Substitutions in a nanobody against a TlpA family disulfide reductase

The target was a TlpA family protein disulfide reductase from the FCB group of bacteria. The site was largely helical, with charged side chains beside a stretch rich in proline and serine.

Target sequence: MSRIRVAALLLFGFFVLTGCSKEEADTSTLKAPAFSLLTADGGRTISLSDYKGKVLILNFWATWCPPCKKEIPHFNELYEQYKGEGLEVLGVSVDQGGPSIVETYMKSTPPSLIPQYPVVMADREVAASYGPIGSIPVTFVIDRKGNVQKRLLGYQDKETSEAIIQKLL

Starting nanobody: QVQLVESGGGLVQAGGSLRLSCAASGFTLSGYYTYWYRQAPGKEREWVAAILPSDGGTEYADSVKGRFTISRDNAKNTVYLQMNSLKPEDTAVYYCYVVDLRDYWGQGTQVTVSA

Folding the sequences together gives this model.
């Protein structure tokens, strides 16, 4: 334990306020499972290791999932606001029809309802390693060291997600 | 229960105008992304316009930019689509759409633009 709580006494200016609180945010050491997944547009492969040093929102979703779609504008806003501070967002589509389903959705949907961040296609092994993925949306918040700090089941409002990432940025 | 009711459709000559309304009950539209979609016979449903929560702005499909205007009246809990310079290609059933924990669609209102 390398930190010492310092207590200050408010006497006539002679005592130094020493506030070394025993403050250690318990940091999960649960490593996020590795992945290497193809982008929905087929243009590249994205791996978990590409996000080393970044706070990552990893969001499992599908084009047919209304609560997932309700989250998309929230993640778009968070990404735009915090990407300069090291936030990344990655959508992992579980659409069974393959990448063409996601591409059709992107072309036929207003900008506010499409991910403005990269989207990759889930495969069975990666989904299992993050699982069970029993229902969607499911969101993992992964810190700069690659450790899972939160597993969020179901729809989360922007404020909840923002509070979590602010502690990790 | 959440309900969206469209109105204002009808038959109009090319070059004319119509104003569609989407009245909501069961939630307050100003807190939601609200969309107009349309579906022409034999075609896929396509988005037309969006109005974002609060003062977040508006979005338009390229085919309607400059001709259509989406707006919201918070006091009436109603979203409008003002459609000007109408073309036969605008003929469709127009739907109001809100995404929440479920997809909410109105029943649709028919717009027919004659040549």

All structures and binding effects described here were computed, not measured. Numbering is sequential along each chain and follows no antibody scheme.

Initially, nanobody Y35, W47 and E59 covered target residues T109 to L113, and nanobody Y33 reached target P73 and E77. CDR3 met target P66, K69, K70 and Y155. Each step made four substitutions in the incumbent, the best nanobody so far.

Step 1 was L52I+E59Q+V99I+L101I. E59 had hydrogen-bonded to target S112, which L52 grazed, while V99 lay against target K69, K70 and L113, and L101 against target Y155. Predicted binding was much weaker, and the starting design stayed. No reliable pose emerged, suggesting that even conservative changes in branching and charge could together spoil the fit.

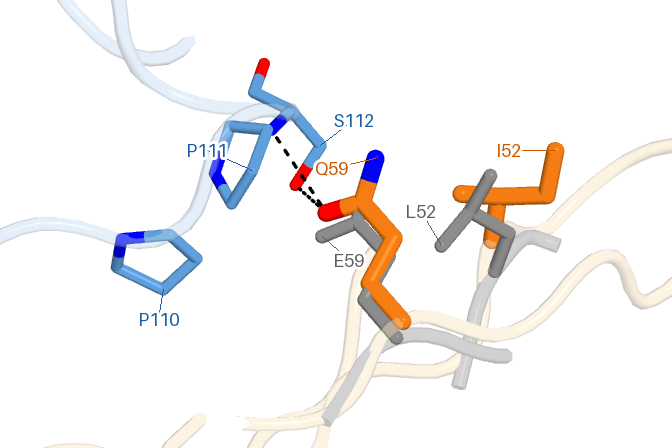
E59Q and L52I with target P110, P111 and S112, showing old side chains in gray, new ones in orange and target residues in blue. Here and below, any dashes link polar atoms that lie close in one sampled model; the text goes by what most predictions agree on, which may be fewer bonds.

Step 2 introduced S30R+G31D+L101Q+R102H. S30 and G31 had no stable contacts, L101 rested on target Y155, and R102 brushed target P66. The variant came out ahead in the prediction and became the incumbent. Q101 lightly touched target P66 and P67, H102 grazed that same P66, and R30 and D31 found no lasting partner. Nanobody V99 now packed on target P66 and K69, and nanobody Y97 lost a hydrogen bond to that lysine. The contact with target Y155 appeared dispensable, but these shifts did not explain the gain.

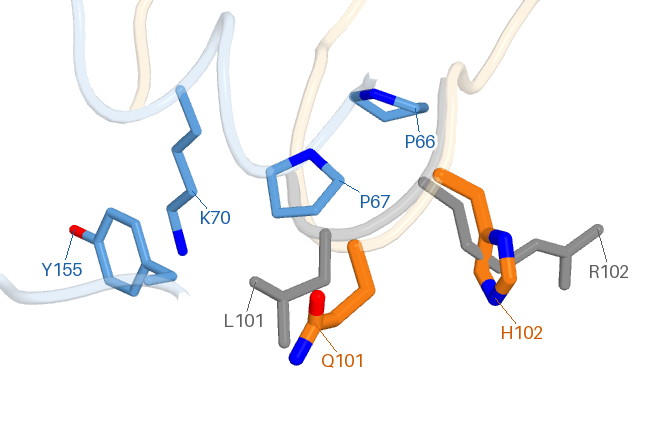
L101Q and R102H with target P66, P67, K70 and Y155.

Step 3 tested Y33F+Y97H+V99Q+D100S. Y33 had hydrogen-bonded to target E77, Y97 and V99 adjoined target K69, and D100 formed a salt bridge with target K70. Predicted affinity fell sharply. The nanobody could not be placed with confidence, possibly because it had lost both a charge pair and valine's nonpolar packing.

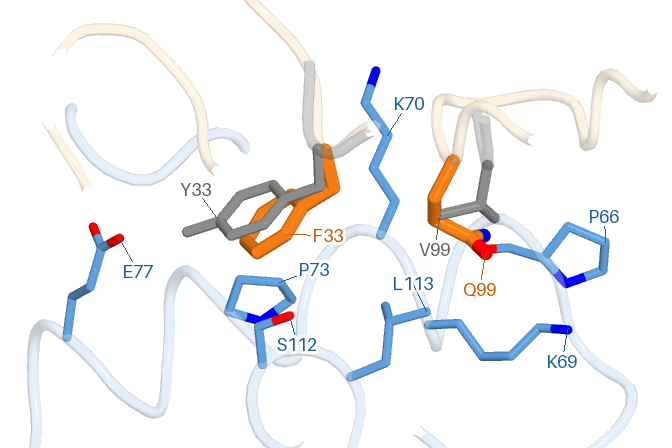
Y33F and V99Q overlaid on the earlier pose, with target P66, K69, P73 and E77.

In step 4, Y32L+Y35Q+Y97R+D100E replaced Y35, which packed on target P110 and L113 and hydrogen-bonded to target S112, along with three residues touching target K69 or K70. The modelled interface deteriorated severely, leaving the pose uncertain. Glutamine probably could not replace the ring's broad surface, and arginine may have been repelled by target K69.

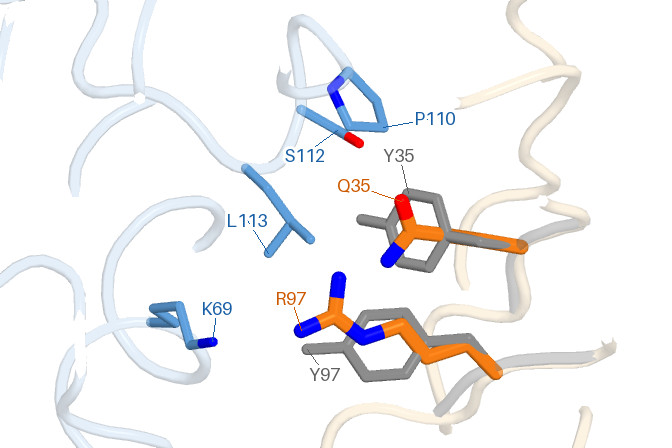
Y35Q and Y97R overlaid on the earlier pose, with target K69, P110, S112 and L113.

Step 5 combined Y33W+L52I+E59S+D100S. Y33 had contacted target P73, E77 and S112, L52 and E59 met the same serine, and D100 paired with target K70. The predicted effect was strongly negative. No dependable complex was modelled, perhaps because short, neutral serines could not make the bonds of the two carboxylates.

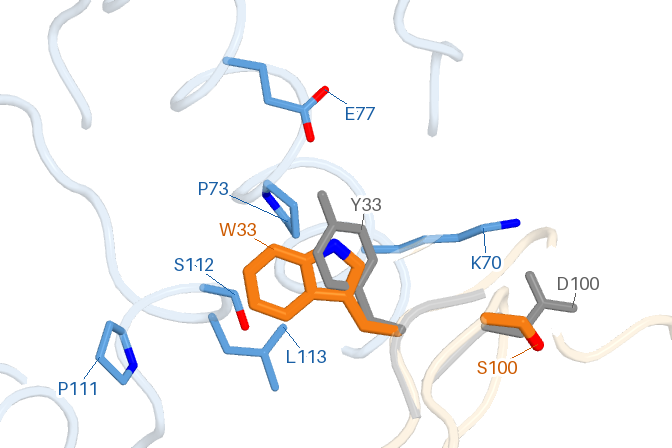
Y33W and D100S overlaid on the earlier pose, with target K70, P73 and E77.

Step 6 applied Y33N+P53T+D55N+G56D. Only Y33 had held stable contacts, packing on target P73 and S112 and hydrogen-bonding to target E77. Predicted affinity rose greatly, and all four substitutions entered the incumbent. N33 only skimmed target P73 and S112, and the other three made no persistent contact. In this model, nanobody L52 packed on target S112, S54 hydrogen-bonded to target E77, and Y32 packed on target K70. A smaller residue 33 or an altered CDR2 backbone may have let these neighbors settle closer, although no single substitution could be credited.

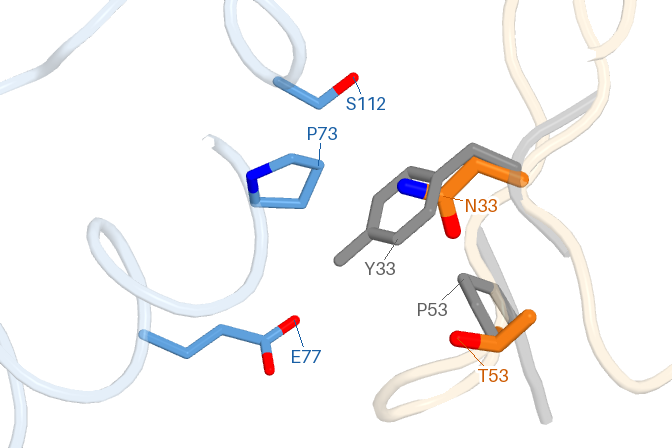
Y33N and P53T with target P73, E77 and S112.

Step 7, Y32K+L52V+S54G+E59S, changed those three neighbors together with E59, a hydrogen-bond partner of target S112. The variant came out far behind in the prediction, with no trustworthy pose. Shorter side chains plausibly gave up packing and hydrogen bonds, while K32 brought positive charge toward target K70.

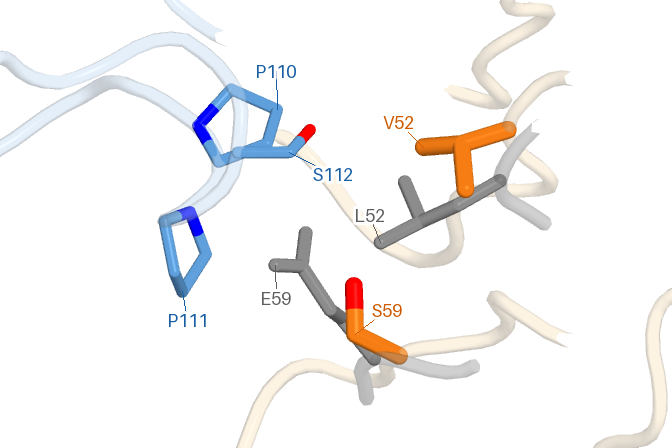
E59S and L52V with target P110, P111 and S112.

Step 8 was Y32W+E59P+Y97E+V99W. Y32 had rested on target K70, E59 on target P111 and S112, and V99 on target P66 and K69, while Y97 grazed target K69 and L113. Predicted binding weakened greatly, and the new contacts were unresolved. Proline could not reproduce the glutamate's hydrogen bonds, and tryptophan may have crowded the valine's space.

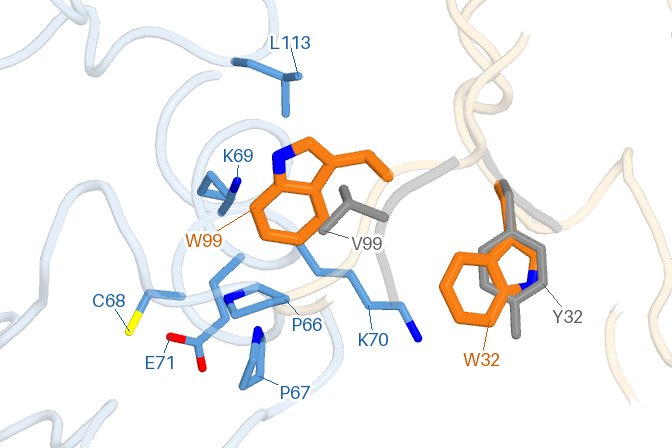
V99W and Y32W overlaid on the earlier pose, with target P66, K69 and K70.

Step 9 brought N33D+Y35A+L52Y+S54A. N33, Y35 and L52 had all touched target S112, and S54 bonded to target E77. The modelled interface deteriorated markedly, and no pose was convincing. Likely contributors were the two alanines, which removed the ring covering target P110 and L113 and two hydrogen-bonding hydroxyls.

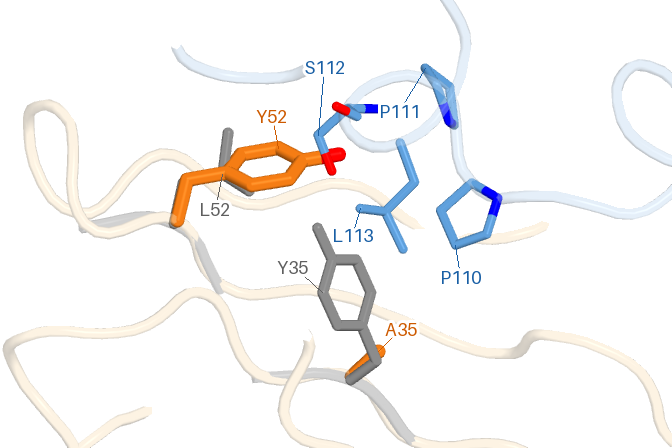
L52Y and Y35A overlaid on the earlier pose, with target P110 to L113.

Step 10 tested N33D+D100I+H102D+D103N. D100 and D103 had formed salt bridges with target K70 and K69, respectively, whereas N33 and H102 made only glancing contacts. Predicted affinity dropped steeply. Placement was unreliable, suggesting that acids added elsewhere did not stand in for those facing the lysines.

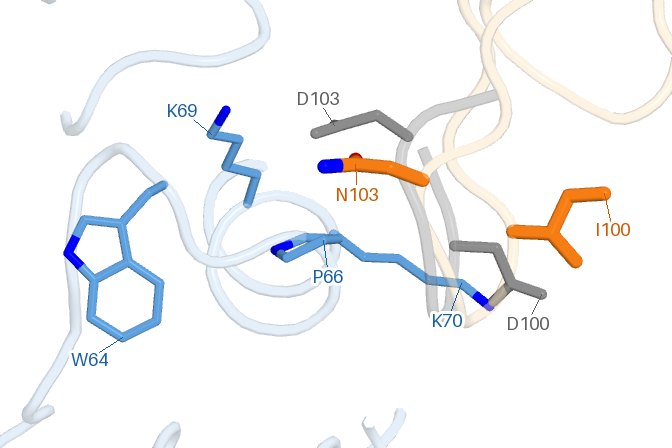
D103N and D100I with target W64, P66, K69 and K70.

Step 11 introduced E59Y+V99Q+H102F+D103Y. E59 had bonded to target S112, and the other three adjoined target P66, with V99 and D103 also engaging target K69. The predicted effect was large and negative. No clear binding mode remained, perhaps because bulky rings suited the polar partners less well than carboxylates did.

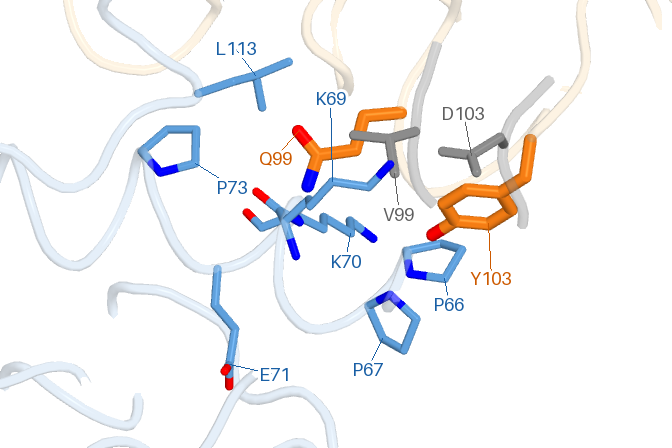
V99Q and D103Y overlaid on the earlier pose, with target P66, K69 and K70.

Step 12, N33S+E59Y+H102Y+D103Y, again replaced the acids bonded to target S112 and K69, plus residues brushing target P73 and P66. It too finished far behind in the prediction, without a settled pose. Nanobody V99 was intact here, which cast suspicion on the shared E59Y+D103Y pair without isolating it.

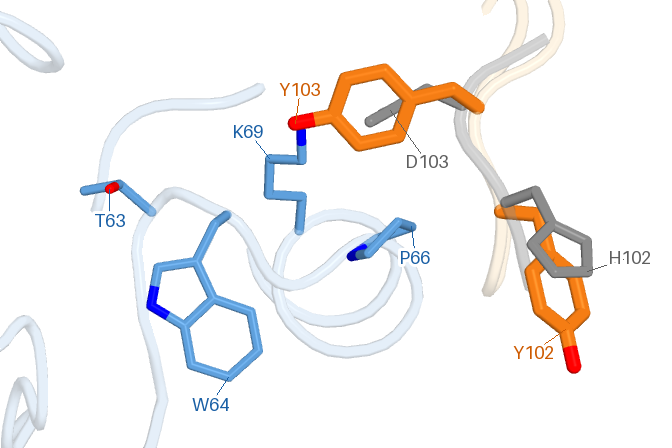
D103Y and H102Y overlaid on the earlier pose, with target T63, W64, P66 and K69.

Step 13 combined Y32W+Y35R+L52F+D100E. Y32 and D100 had held target K70, Y35 covered target P110 and L113, and L52 lay on target S112. Predicted binding was far weaker, and the geometry was uncertain. Arginine probably suited the nonpolar patch poorly, and the longer glutamate may have misplaced its charge.

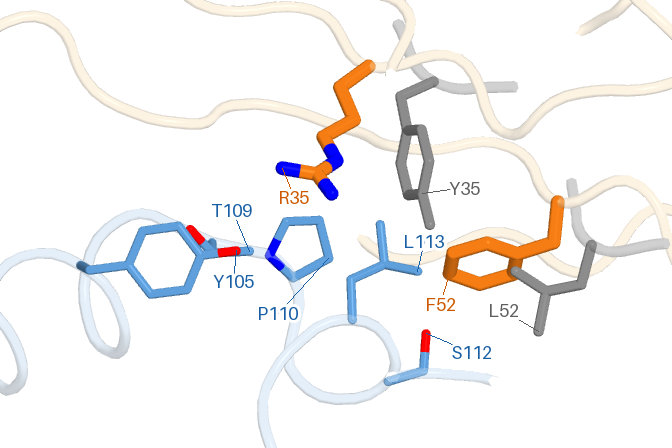
Y35R and L52F with target P110, S112 and L113.

Step 14 applied T28L+Y32D+T34V+N55G. Of the replaced residues, only Y32 had a stable contact, against target K70. Predicted affinity fell, though less steeply than in the preceding step. D32 only grazed the lysine, and the others still had no lasting contacts. Ring packing along the lysine may have been worth more than a nearby negative charge, but indirect effects of the other substitutions remained possible.

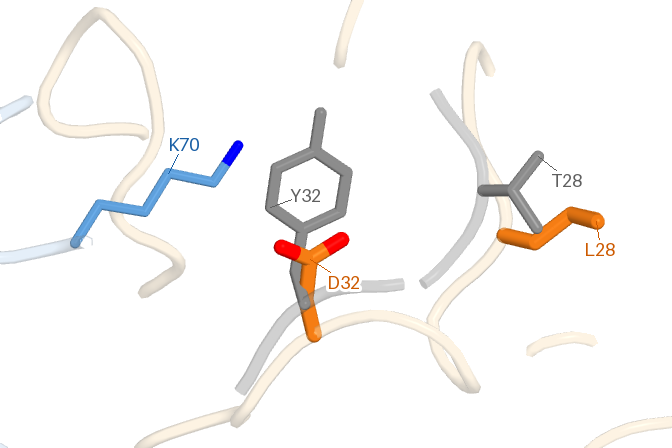
Y32D and T28L with target K70.

Step 15 was Y32H+N33I+S54V+D100R. Y32 and D100 had engaged target K70, N33 skimmed target P73 and S112, and S54 bonded to target E77. The modelled interface deteriorated greatly, with no reliable arrangement. Charge reversal beside the lysine and loss of the serine hydroxyl were plausible causes.

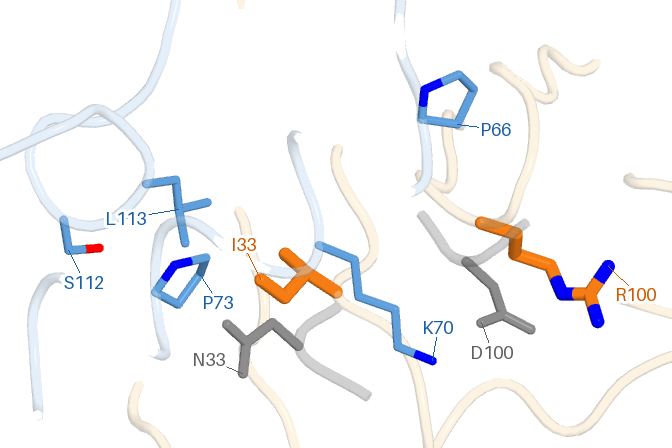
D100R and N33I with target K70, P73 and S112.

In step 16, Y35M+S54P+E59D+D103I altered two hydrogen-bond partners of target S112, one of target E77, and the salt-bridge partner of target K69. The predicted effect was heavily negative. The pose was indeterminate, presumably because polar contacts were disturbed across the whole site.

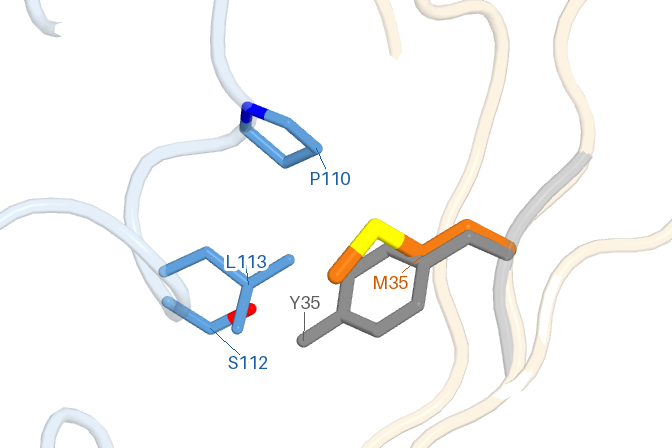
Y35M overlaid on the earlier pose, with target P110, S112 and L113.

Step 17 introduced Y32R+S54R+D100S+D103L at residues that had contacted target P66, K69, K70 and E77. Predicted affinity fell far below the incumbent's, and no credible pose was found. Removing two acids while adding two arginines likely made the surface unfavorable to the target's lysines.

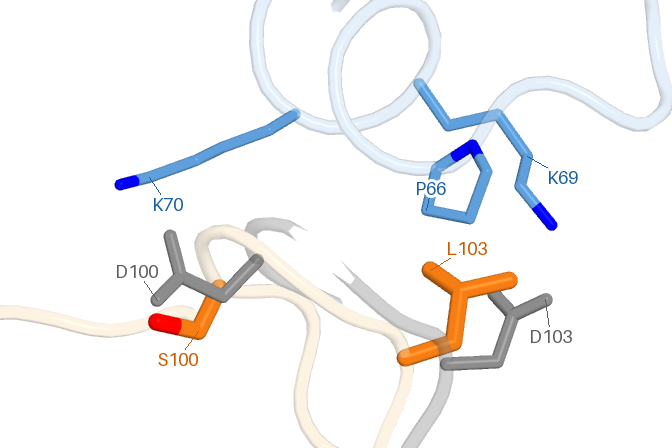
D100S and D103L overlaid on the earlier pose, with target P66, K69 and K70.

Step 18 tested Y35R+S54Y+E59R+H102Y. Y35 and E59 had hydrogen-bonded to target S112 and S54 to target E77, while H102 brushed target P66. The variant came out far behind in the prediction. Its contacts could not be assigned, but two long, positive side chains probably fitted poorly around the target's serine and prolines.

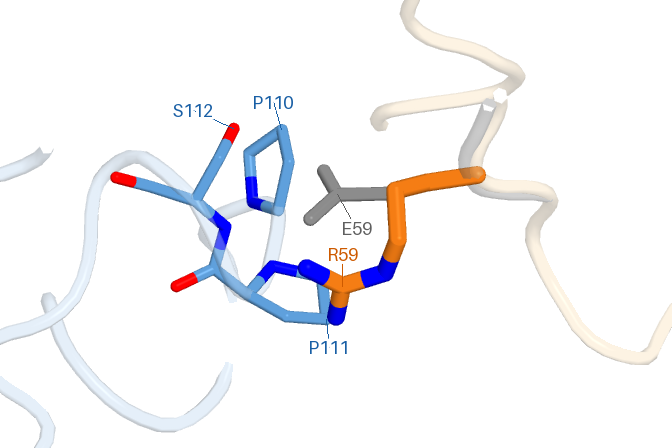
E59R overlaid on the earlier pose, with target P110, P111 and S112.

The best design was the incumbent from step 6, carrying S30R+G31D+L101Q+R102H and Y33N+P53T+D55N+G56D. Its interface was modelled with confidence, and its predicted binding was much stronger than that of the starting nanobody.

Final nanobody: QVQLVESGGGLVQAGGSLRLSCAASGFTLRDYNTYWYRQAPGKEREWVAAILTSNDGTEYADSVKGRFTISRDNAKNTVYLQMNSLKPEDTAVYYCYVVDQHDYWGQGTQVTVSA

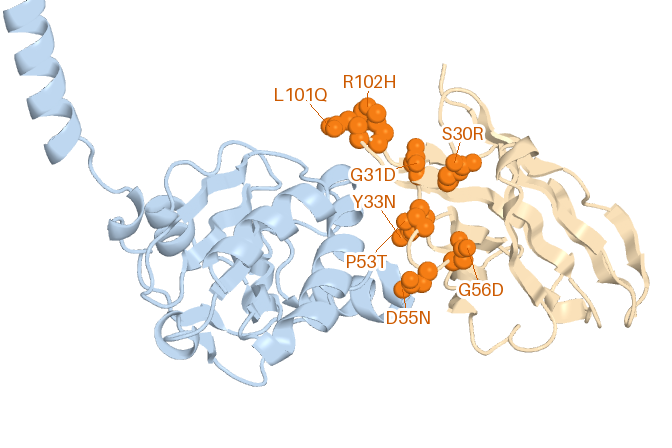
The final complex, with the target pale blue, the nanobody pale orange and side chains that differ from the start as orange spheres.

Overall, the predictions favored aromatic nanobody residues, Y35 and W47, over the target's proline-rich loop, with E59 and Y35 hydrogen-bonding to target S112 and the aliphatic L52 packing against it. Toward target P66, K69 and K70, they favored aspartates at nanobody positions 100 and 103, supported by the compact V99 and the ring of Y32. A small hydroxyl side chain, nanobody S54, served target E77, in a design with asparagine rather than tyrosine at position 33. These preferences were inferred from grouped substitutions, and W47 was never varied. The predictions disfavored combinations that removed the ring at nanobody position 35, replaced the acids at 59, 100 or 103, or set positive charge against the target's lysines.